# Shaping a minibinder for the bacterial ATP synthase epsilon chain

Our target is the bacterial ATP synthase epsilon chain: MNETQALQFELVSPEEKLVSEPVKMAVIPGEEGELGIGAQHASLVASLKPGVVTLHKDSTNEAPRKIFITGGFADITSTNCTILAEEAIDVTKLDQAKIEQDIKDLQEDMSMASEPLDKKRIQRKIDLAKAKISALTGKIVL

We start from this minibinder: SRREAAEKFAGMVARLIEDPGTTDEILASFVRSVARFLRGRAREFLELLREEVRELIEKYRDDPRAVAFLRGLLRAIEEELRRQ

Predicted complex (target, then binder):
Amino acid sequence: MNETQALQFELVSPEEKLVSEPVKMAVIPGEEGELGIGAQHASLVASLKPGVVTLHKDSTNEAPRKIFITGGFADITSTNCTILAEEAIDVTKLDQAKIEQDIKDLQEDMSMASEPLDKKRIQRKIDLAKAKISALTGKIVL
Amino acid sequence: SRREAAEKFAGMVARLIEDPGTTDEILASFVRSVARFLRGRAREFLELLREEVRELIEKYRDDPRAVAFLRGLLRAIEEELRRQ
């Protein structure tokens, strides 16, 4: 009788150090909805939207590890889940005060922007920063 | 690292091509997602991605559907390089 098989989870970004560890399950923010990935999942390549990757370990007593990503791709096989992330940060490393200051700075940039495309880019950055605070606090930031 | 990210990207692309369940809609959606992913990436990384896609074009050169998909990826990479 097999124990729950471990899923090999990797998270790679061009800029950041990698996560590489066995997990029981990963919950990832697919564009069409959250995906729960365990060992023996059917093969899949999926696009990811901004959100939290949650890694569940073999022990129910361990707190899950949470990593905020701004987007990316997942390559899923029966034994592996590899995420290529745009940006990724462990939620425990988020600095709420710095993120709130970043939002203020971006709002000033917005007030000085004149072109619609620049405003859209700045608004996306604001939305992502607010999503980081929501991931850290568990509250929706308006 | 940038090299490791580019190699993982190439692997994902190859798996999409090889998976008989991959529809044209999935390929088109992936290209759009890649275009978003490429925004603001370092030039060095974009060049690594370009080389990976060029290698895949040669690998799959006898598969017109794969080549069309890969040329879409290449175009997205080259458009971002021009912005830099």
């Amino acid at each position: 009788m097999n124990e729950t098989q471990a899923l090999q989870f990797e998270l790679v970004s061009p800029e950041e150090k990698l996560v590489s560890e066995p997990v029981k399950m990963a919950v990832i923010p697919g564009e069409e909805g959250e995906l729960g990935i365990g060992a023996q999942h059917a093969s899949l390549v999926a696009s990811l939207k901004p959100g939290v990757v949650t890694l569940h370990k073999d022990s129910t007593n361990e707190a899950p590890r949470k990593i905020f990503i701004t987007g990316g791709f997942a390559d899923i096989t029966s034994t592996n889940c590899t995420i290529l992330a745009e940006e990724a940060i462990d939620v425990t490393k988020l600095d709420q005060a710095k993120i709130e200051q970043d939002i203020k700075d971006l709002q000033e940039d917005m007030s000085m922007a004149s072109e619609p495309l620049d405003k859209k880019r700045i608004q996306r950055k604001i939305d992502l920063a607010k999503a980081k605070i929501s991931a850290l606090t568990g509250k929706i930031v308006l | 690292s940038r090299r490791e990210a580019a190699e993982k990207f190439a692997g994902m692309v190859a798996r999409l091509i090889e998976d008989p369940g991959t529809t044209d809609e999935i390929l088109a959606s992936f290209v759009r997602s890649v275009a978003r992913f490429l925004r603001g990436r370092a030039r060095e990384f974009l060049e690594l991605l370009r080389e990976e896609v060029r290698e895949l074009i040669e690998k799959y050169r006898d598969d017109p559907r794969a080549v069309a998909f890969l040329r879409g990826l290449l175009r997205a990479i080259e458009e971002e390089l021009r912005r830099q």

All the structures and binding effects here are predicted by computation, not measured.

## The binder's helices and the surface around target F73

We begin with R15Y, in binder helix 1, which scores below the starting design. A positive side chain becomes aromatic, but neither design is placed reliably on the target, so contacts cannot tell us why. The start remains our best so far, the incumbent.

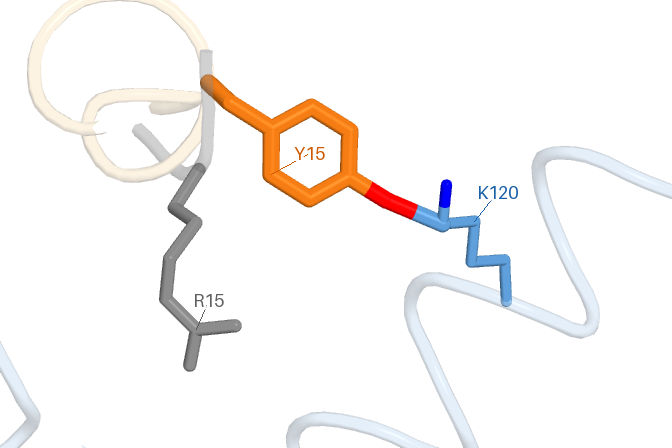
R15Y is shown with target K120, with the old side chain gray, the new one orange and the target residue blue. The close-ups each come from a single predicted structure, whose polar contacts are dashed; only those that persist from model to model count as bonds in the text.

Now take V31T and S33E, in helix 2. Together they are predicted to bind far better, and we carry both forward. A defined pose emerges, with binder E33 lying against target S47 and F73, despite the like charge of target E31 nearby. Binder T31 makes no lasting contact, though that does not prove E33 deserves the credit.

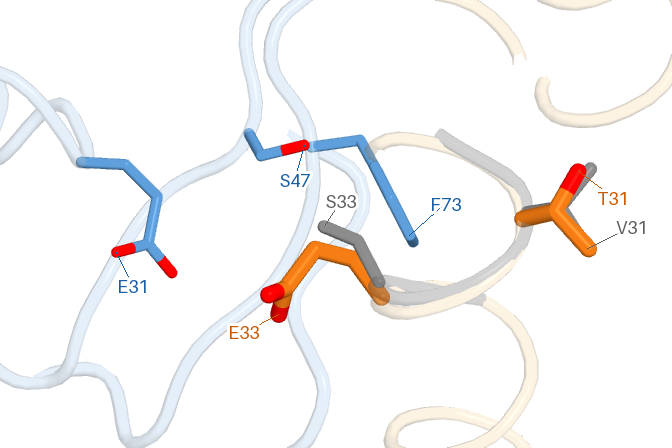
S33E and V31T are shown with target E31, S47 and F73.

Pairing I26T in helix 2 with the loop swap R39K comes out far ahead in the prediction, giving a new incumbent. One position turns polar and the other stays positive. Neither touches the target consistently, before or after, so the contacts leave this gain unexplained.

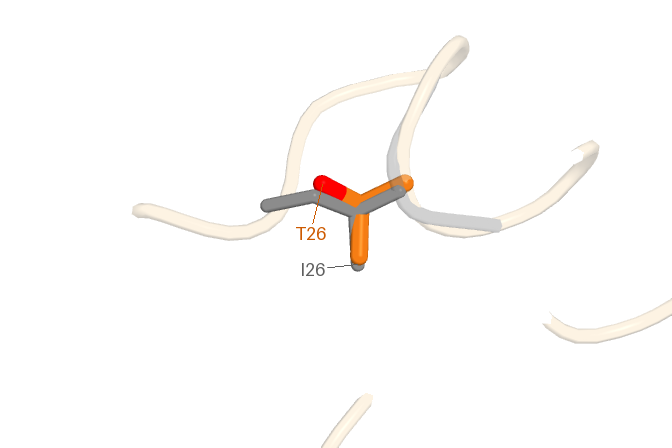
I26T is shown, with no target residue near enough to draw.

V34M with R36N, both in helix 2, is computed to be unfavorable. Methionine meets target F73 just as valine does, while the shorter asparagine gives up a glancing contact with target E31. Binder F37 gains contacts with target G72 and A85, to no net benefit. Losing a positive charge near an acid may matter, but so may methionine's extra length.

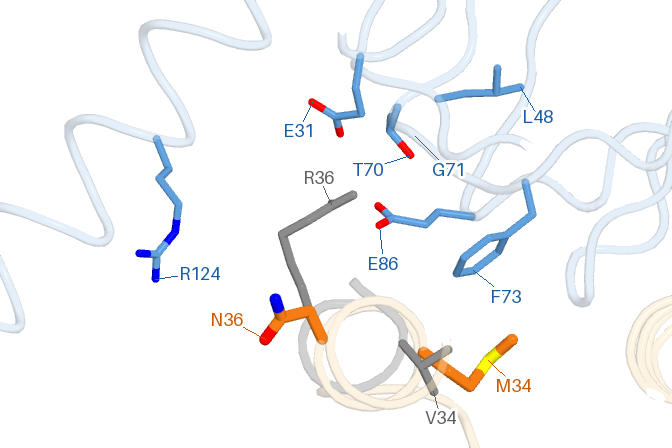
R36N and V34M are shown with target residues including E31, F73 and E86.

In helix 1, R2P with A6V scores about level with the incumbent, which stays. Binder R2 has a salt bridge to target E15 and a backbone hydrogen bond to target P14; proline only grazes P14. Position 6 has no regular partner either way. New contacts from binder F37 and R41 to target P14 may compensate.

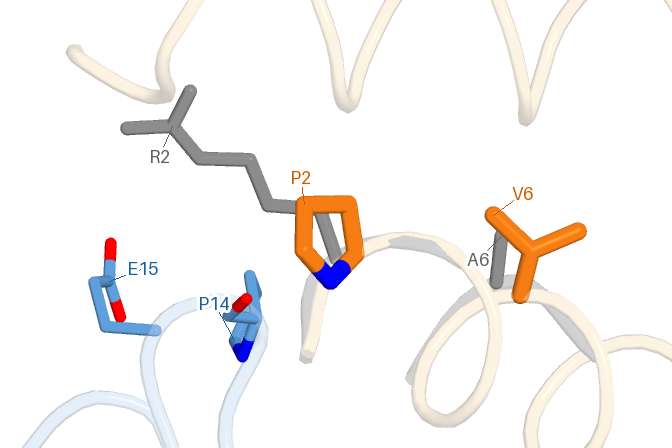
R2P and A6V are shown with target P14 and E15.

Combine K8P in helix 1 with F45M in helix 3, and the variant is predicted to bind far worse. In the incumbent, binder K8 forms a salt bridge with target E10 and touches T82, while binder F45 rests on target P14. The variant has no dependable pose. Proline removes the charge and probably disturbs the helix, although losing the aromatic ring could also contribute.

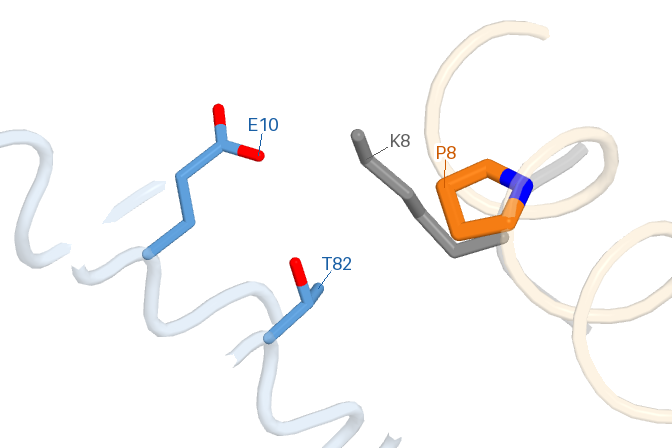
K8P is overlaid on the earlier pose, with target E10 and T82.

On its own, E33A in helix 2 scores below the incumbent. Alanine keeps the contact with target F73 but loses S47. It also removes the like charge near target E31, so glutamate's reach seems to be worth more than any repulsion costs.

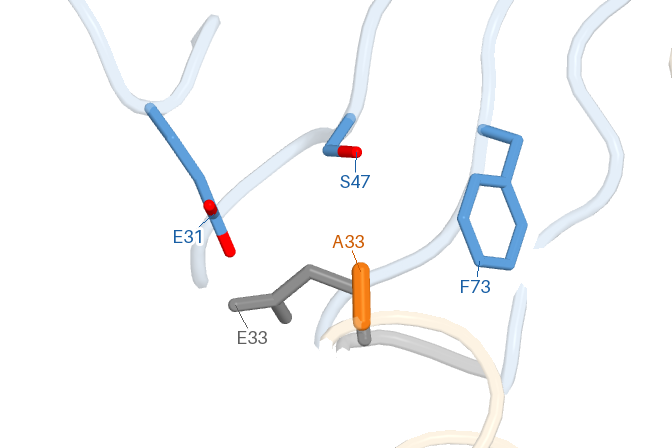
E33A is shown with target E31, S47 and F73.

## The patch around target S43, V45 and D75

L16R, in helix 1, is computed to be favorable and joins the incumbent. Leucine leans on target V45. Arginine instead forms a salt bridge with target D75 and hydrogen bonds to S43 and the I76 backbone. Its long, positive side chain, rich in hydrogen bond donors, appears well suited to this cluster of oxygens. The pose also shifts: binder R15 gains a salt bridge to target E10, binder M12 reaches target T82, and binder R2 loses its backbone hydrogen bond.

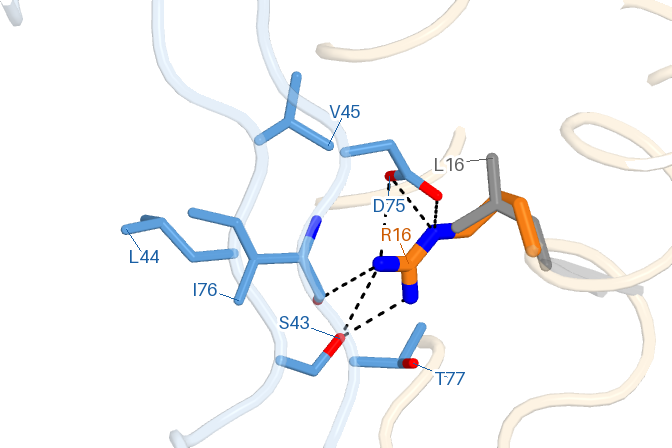
L16R is shown with target S43, V45, D75, I76 and their neighbours.

What about T26I, reversing an earlier swap in helix 2? The prediction hardly moves, and we keep threonine. Threonine just brushes target S43 and V45; isoleucine sits more fully against S43, while binder R16 loses its hydrogen bond there. Those effects may cancel.

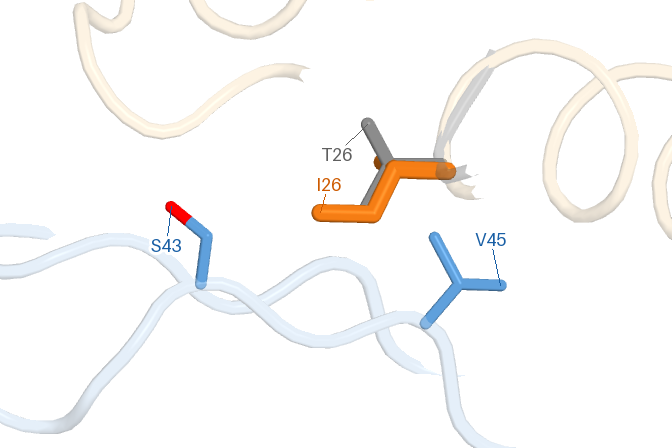
T26I is shown with target S43 and V45.

R16H, together with F30R in helix 2, comes out far behind in the prediction. No clear binding mode survives. Histidine is shorter than arginine and mostly neutral, so it is probably a poorer partner for target D75. Meanwhile, a charge replaces binder F30, whose ring covers target V45, F73 and D75. Either swap could be responsible.

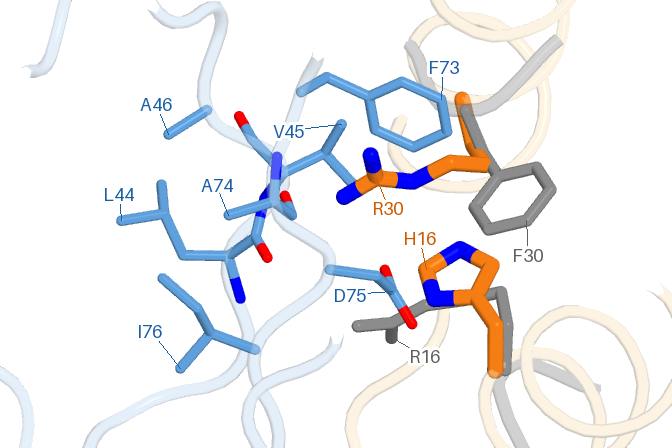
F30R and R16H are overlaid on the earlier pose, with target residues including V45, F73 and D75.

In the loop after helix 1, D19S with G21T scores far below the incumbent. Binder D19 hydrogen bonds to target S43 and lies against T77, whereas serine retains only a faint touch on T77. Position 21 skims target S43 either way, and binder R16 loses its close packing against target D75. The cost may lie in the missing hydrogen bond, or in a loop shape that needs glycine's flexibility.

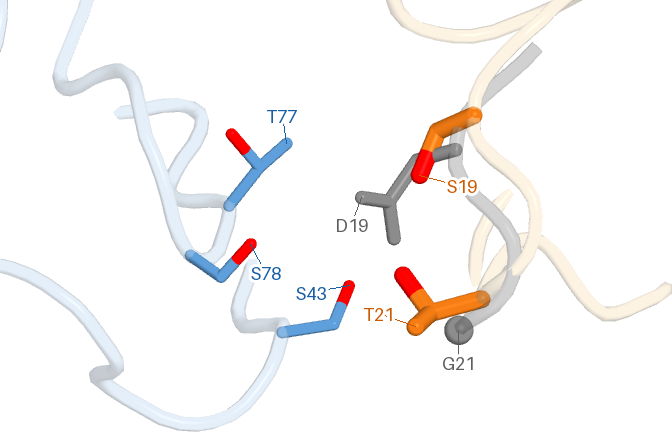
D19S and G21T are shown with target S43, T77 and S78.

Back in helix 1, M12S plus R16V is computed to be strongly unfavorable. Binder M12 spans target F73, D75, T82 and L84; the small serine reaches only D75, though it adds a hydrogen bond. Valine keeps none of arginine's contacts. The pose moves, and binder R15 trades its salt bridge with target E10 for one with D75, apparently too little to make up for the losses.

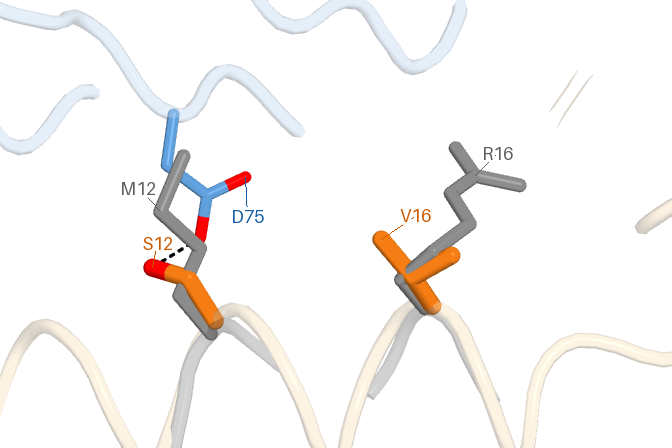
M12S and R16V are shown with target D75.

With R16K and F30W, the design is predicted to bind much worse. Both swaps preserve chemical class, yet the binder can no longer be placed with confidence. Lysine may fail to reproduce arginine's hydrogen bonds, or tryptophan may be too bulky over target V45 and F73. This variant cannot separate the two.

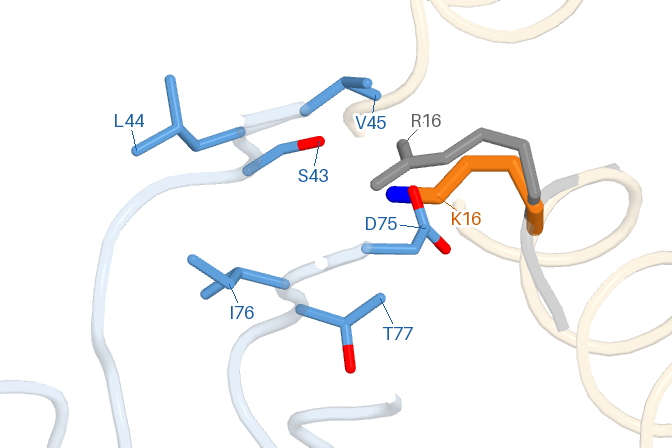
R16K is overlaid on the earlier pose, with target residues including S43, D75 and I76.

R16Q alongside E33D comes out behind in the prediction. Neutral glutamine settles on target V45, without arginine's links to S43, D75 and I76. Aspartate, like glutamate in the incumbent, hydrogen bonds to target S47 and touches F73. The pose shifts, and binder R15 loses its salt bridge to target E10. Position 16 looks the likelier cause, but it is not isolated here.

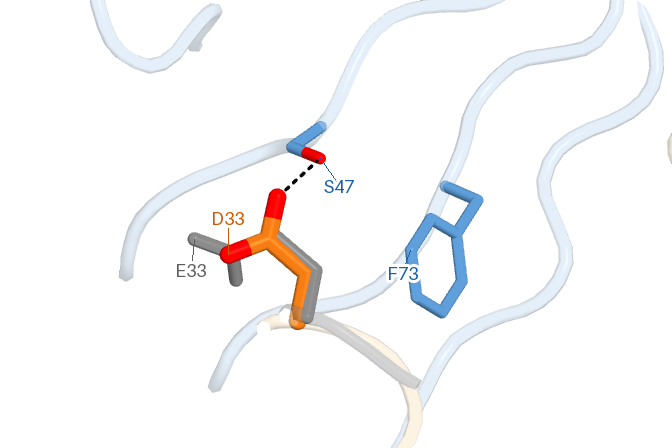
E33D is shown with target S47 and F73.

## From target V12 and L18 across to D75

A5I in helix 1 with R36F in helix 2 is computed to be roughly neutral, so neither is kept. Isoleucine fills out alanine's slight contacts with target V12, S13 and P14. Phenylalanine, however, forfeits arginine's hydrogen bond to target S47 and only grazes E86, while binder F37 loses target A85 and E86. A gain on one helix may offset a loss on the other.

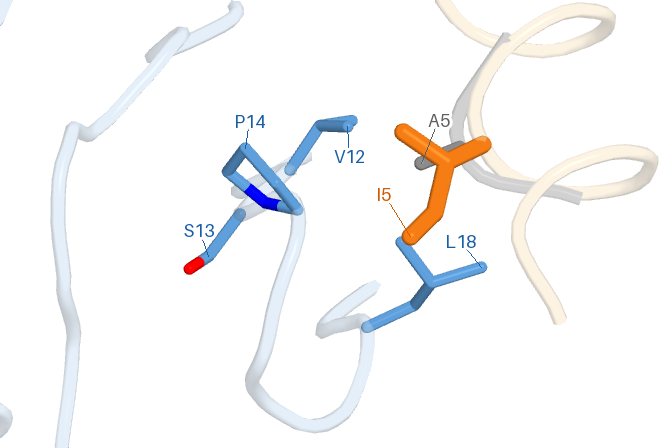
A5I is shown with target V12, S13, P14 and L18.

The single swap R16F scores far below the incumbent. Phenylalanine cannot make arginine's salt bridge or hydrogen bonds, and the model finds no convincing pose. Since leucine and glutamine both allow a pose without those bonds, the rigid ring probably also fits poorly here.

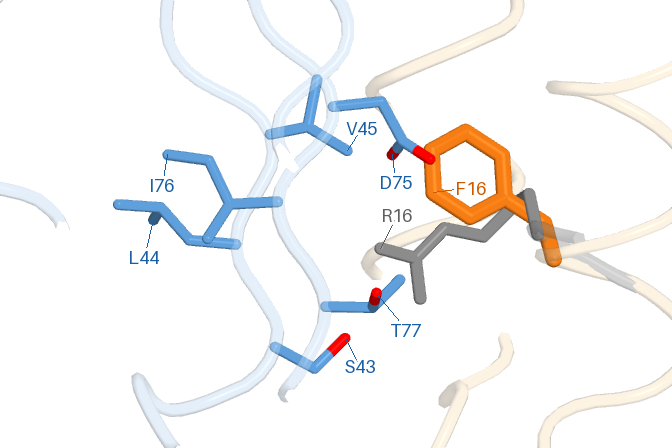
R16F is overlaid on the earlier pose, with target residues including S43, V45 and D75.

Near the start of helix 1, E4F is predicted to bind about as well as the incumbent, which we retain. Both side chains rest against target L18, and a more hydrophobic partner for that leucine brings no evident advantage.

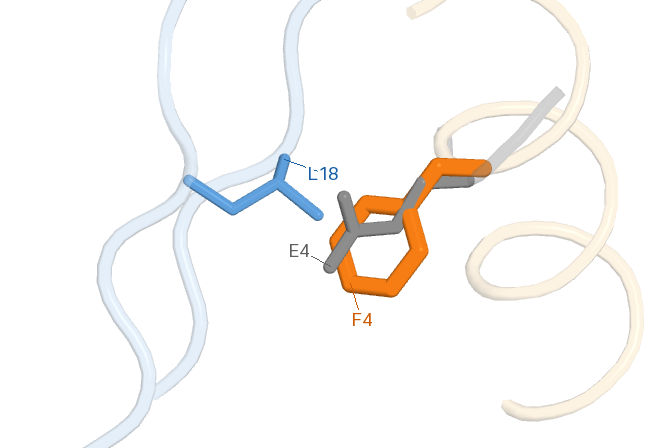
E4F is shown with target L18.

When R16F is paired with E33N, the result is computed to be highly unfavorable. The pose is again uncertain, so we cannot say whether asparagine keeps glutamate's hydrogen bond to target S47. R16F alone produces a large drop, leaving us little to conclude about position 33.

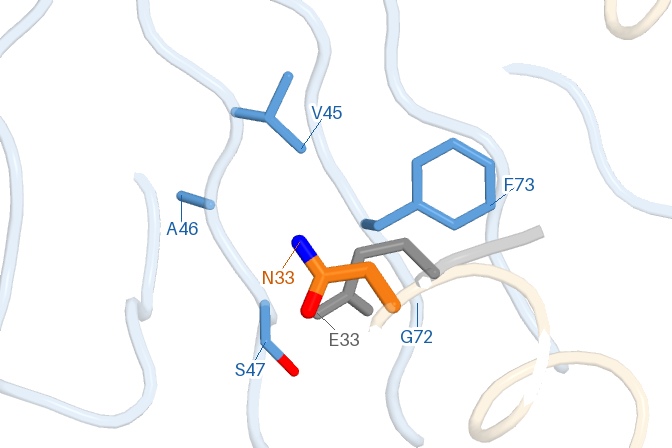
E33N is shown with target residues including V45, S47 and F73.

E4L with K8R, both in helix 1, comes out about even in the prediction, and the incumbent stands. Leucine keeps the contact with target L18. Arginine, like lysine, forms a salt bridge with target E10 and touches V12, suggesting that either long, positive side chain serves.

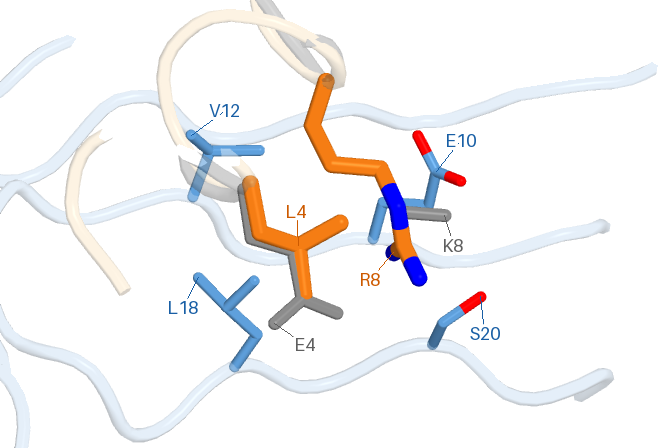
K8R and E4L are shown with target E10, V12, L18 and S20.

## The whole interface

The best design overall carries L16R, I26T, V31T, S33E and R39K, and is predicted to bind far better than the start, with a confidently modelled interface.

Its sequence is: SRREAAEKFAGMVARRIEDPGTTDETLASFTREVARFLKGRAREFLELLREEVRELIEKYRDDPRAVAFLRGLLRAIEEELRRQ

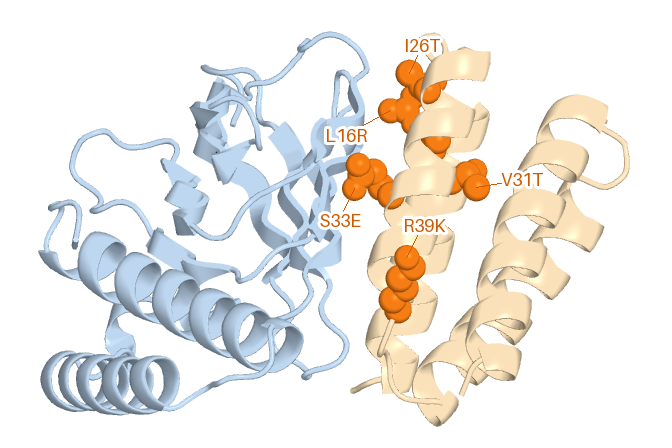
The whole complex is shown with the target pale blue, the binder pale orange and the side chains that differ from the start as orange spheres.

So what does this target want? The predictions favor a hydrophobic centre: binder M12, F30 and V34 around target F73, with binder F9, F37 and F45 extending the cover to target L84 and P14. Support for these comes from contacts and paired swaps, so their individual importance is uncertain.

Around that centre, they favor specific polar partners. The clearest is arginine at binder position 16, reaching target D75, S43 and the I76 backbone. Glutamate at binder position 33 meets target S47 and is preferred to alanine, and binder R36 hydrogen bonds to the same serine. Positive side chains at binder positions 8 and 15 face target E10, while binder D19 engages target S43. Binder position 4 accepts acidic, aliphatic or aromatic residues.

The predictions argue against phenylalanine at binder position 16. Less directly, because the swaps come in pairs, they also argue against other replacements for that arginine, proline at 8, a small residue at 12, charge or extra bulk at 30, and changes to the loop at D19 and G21.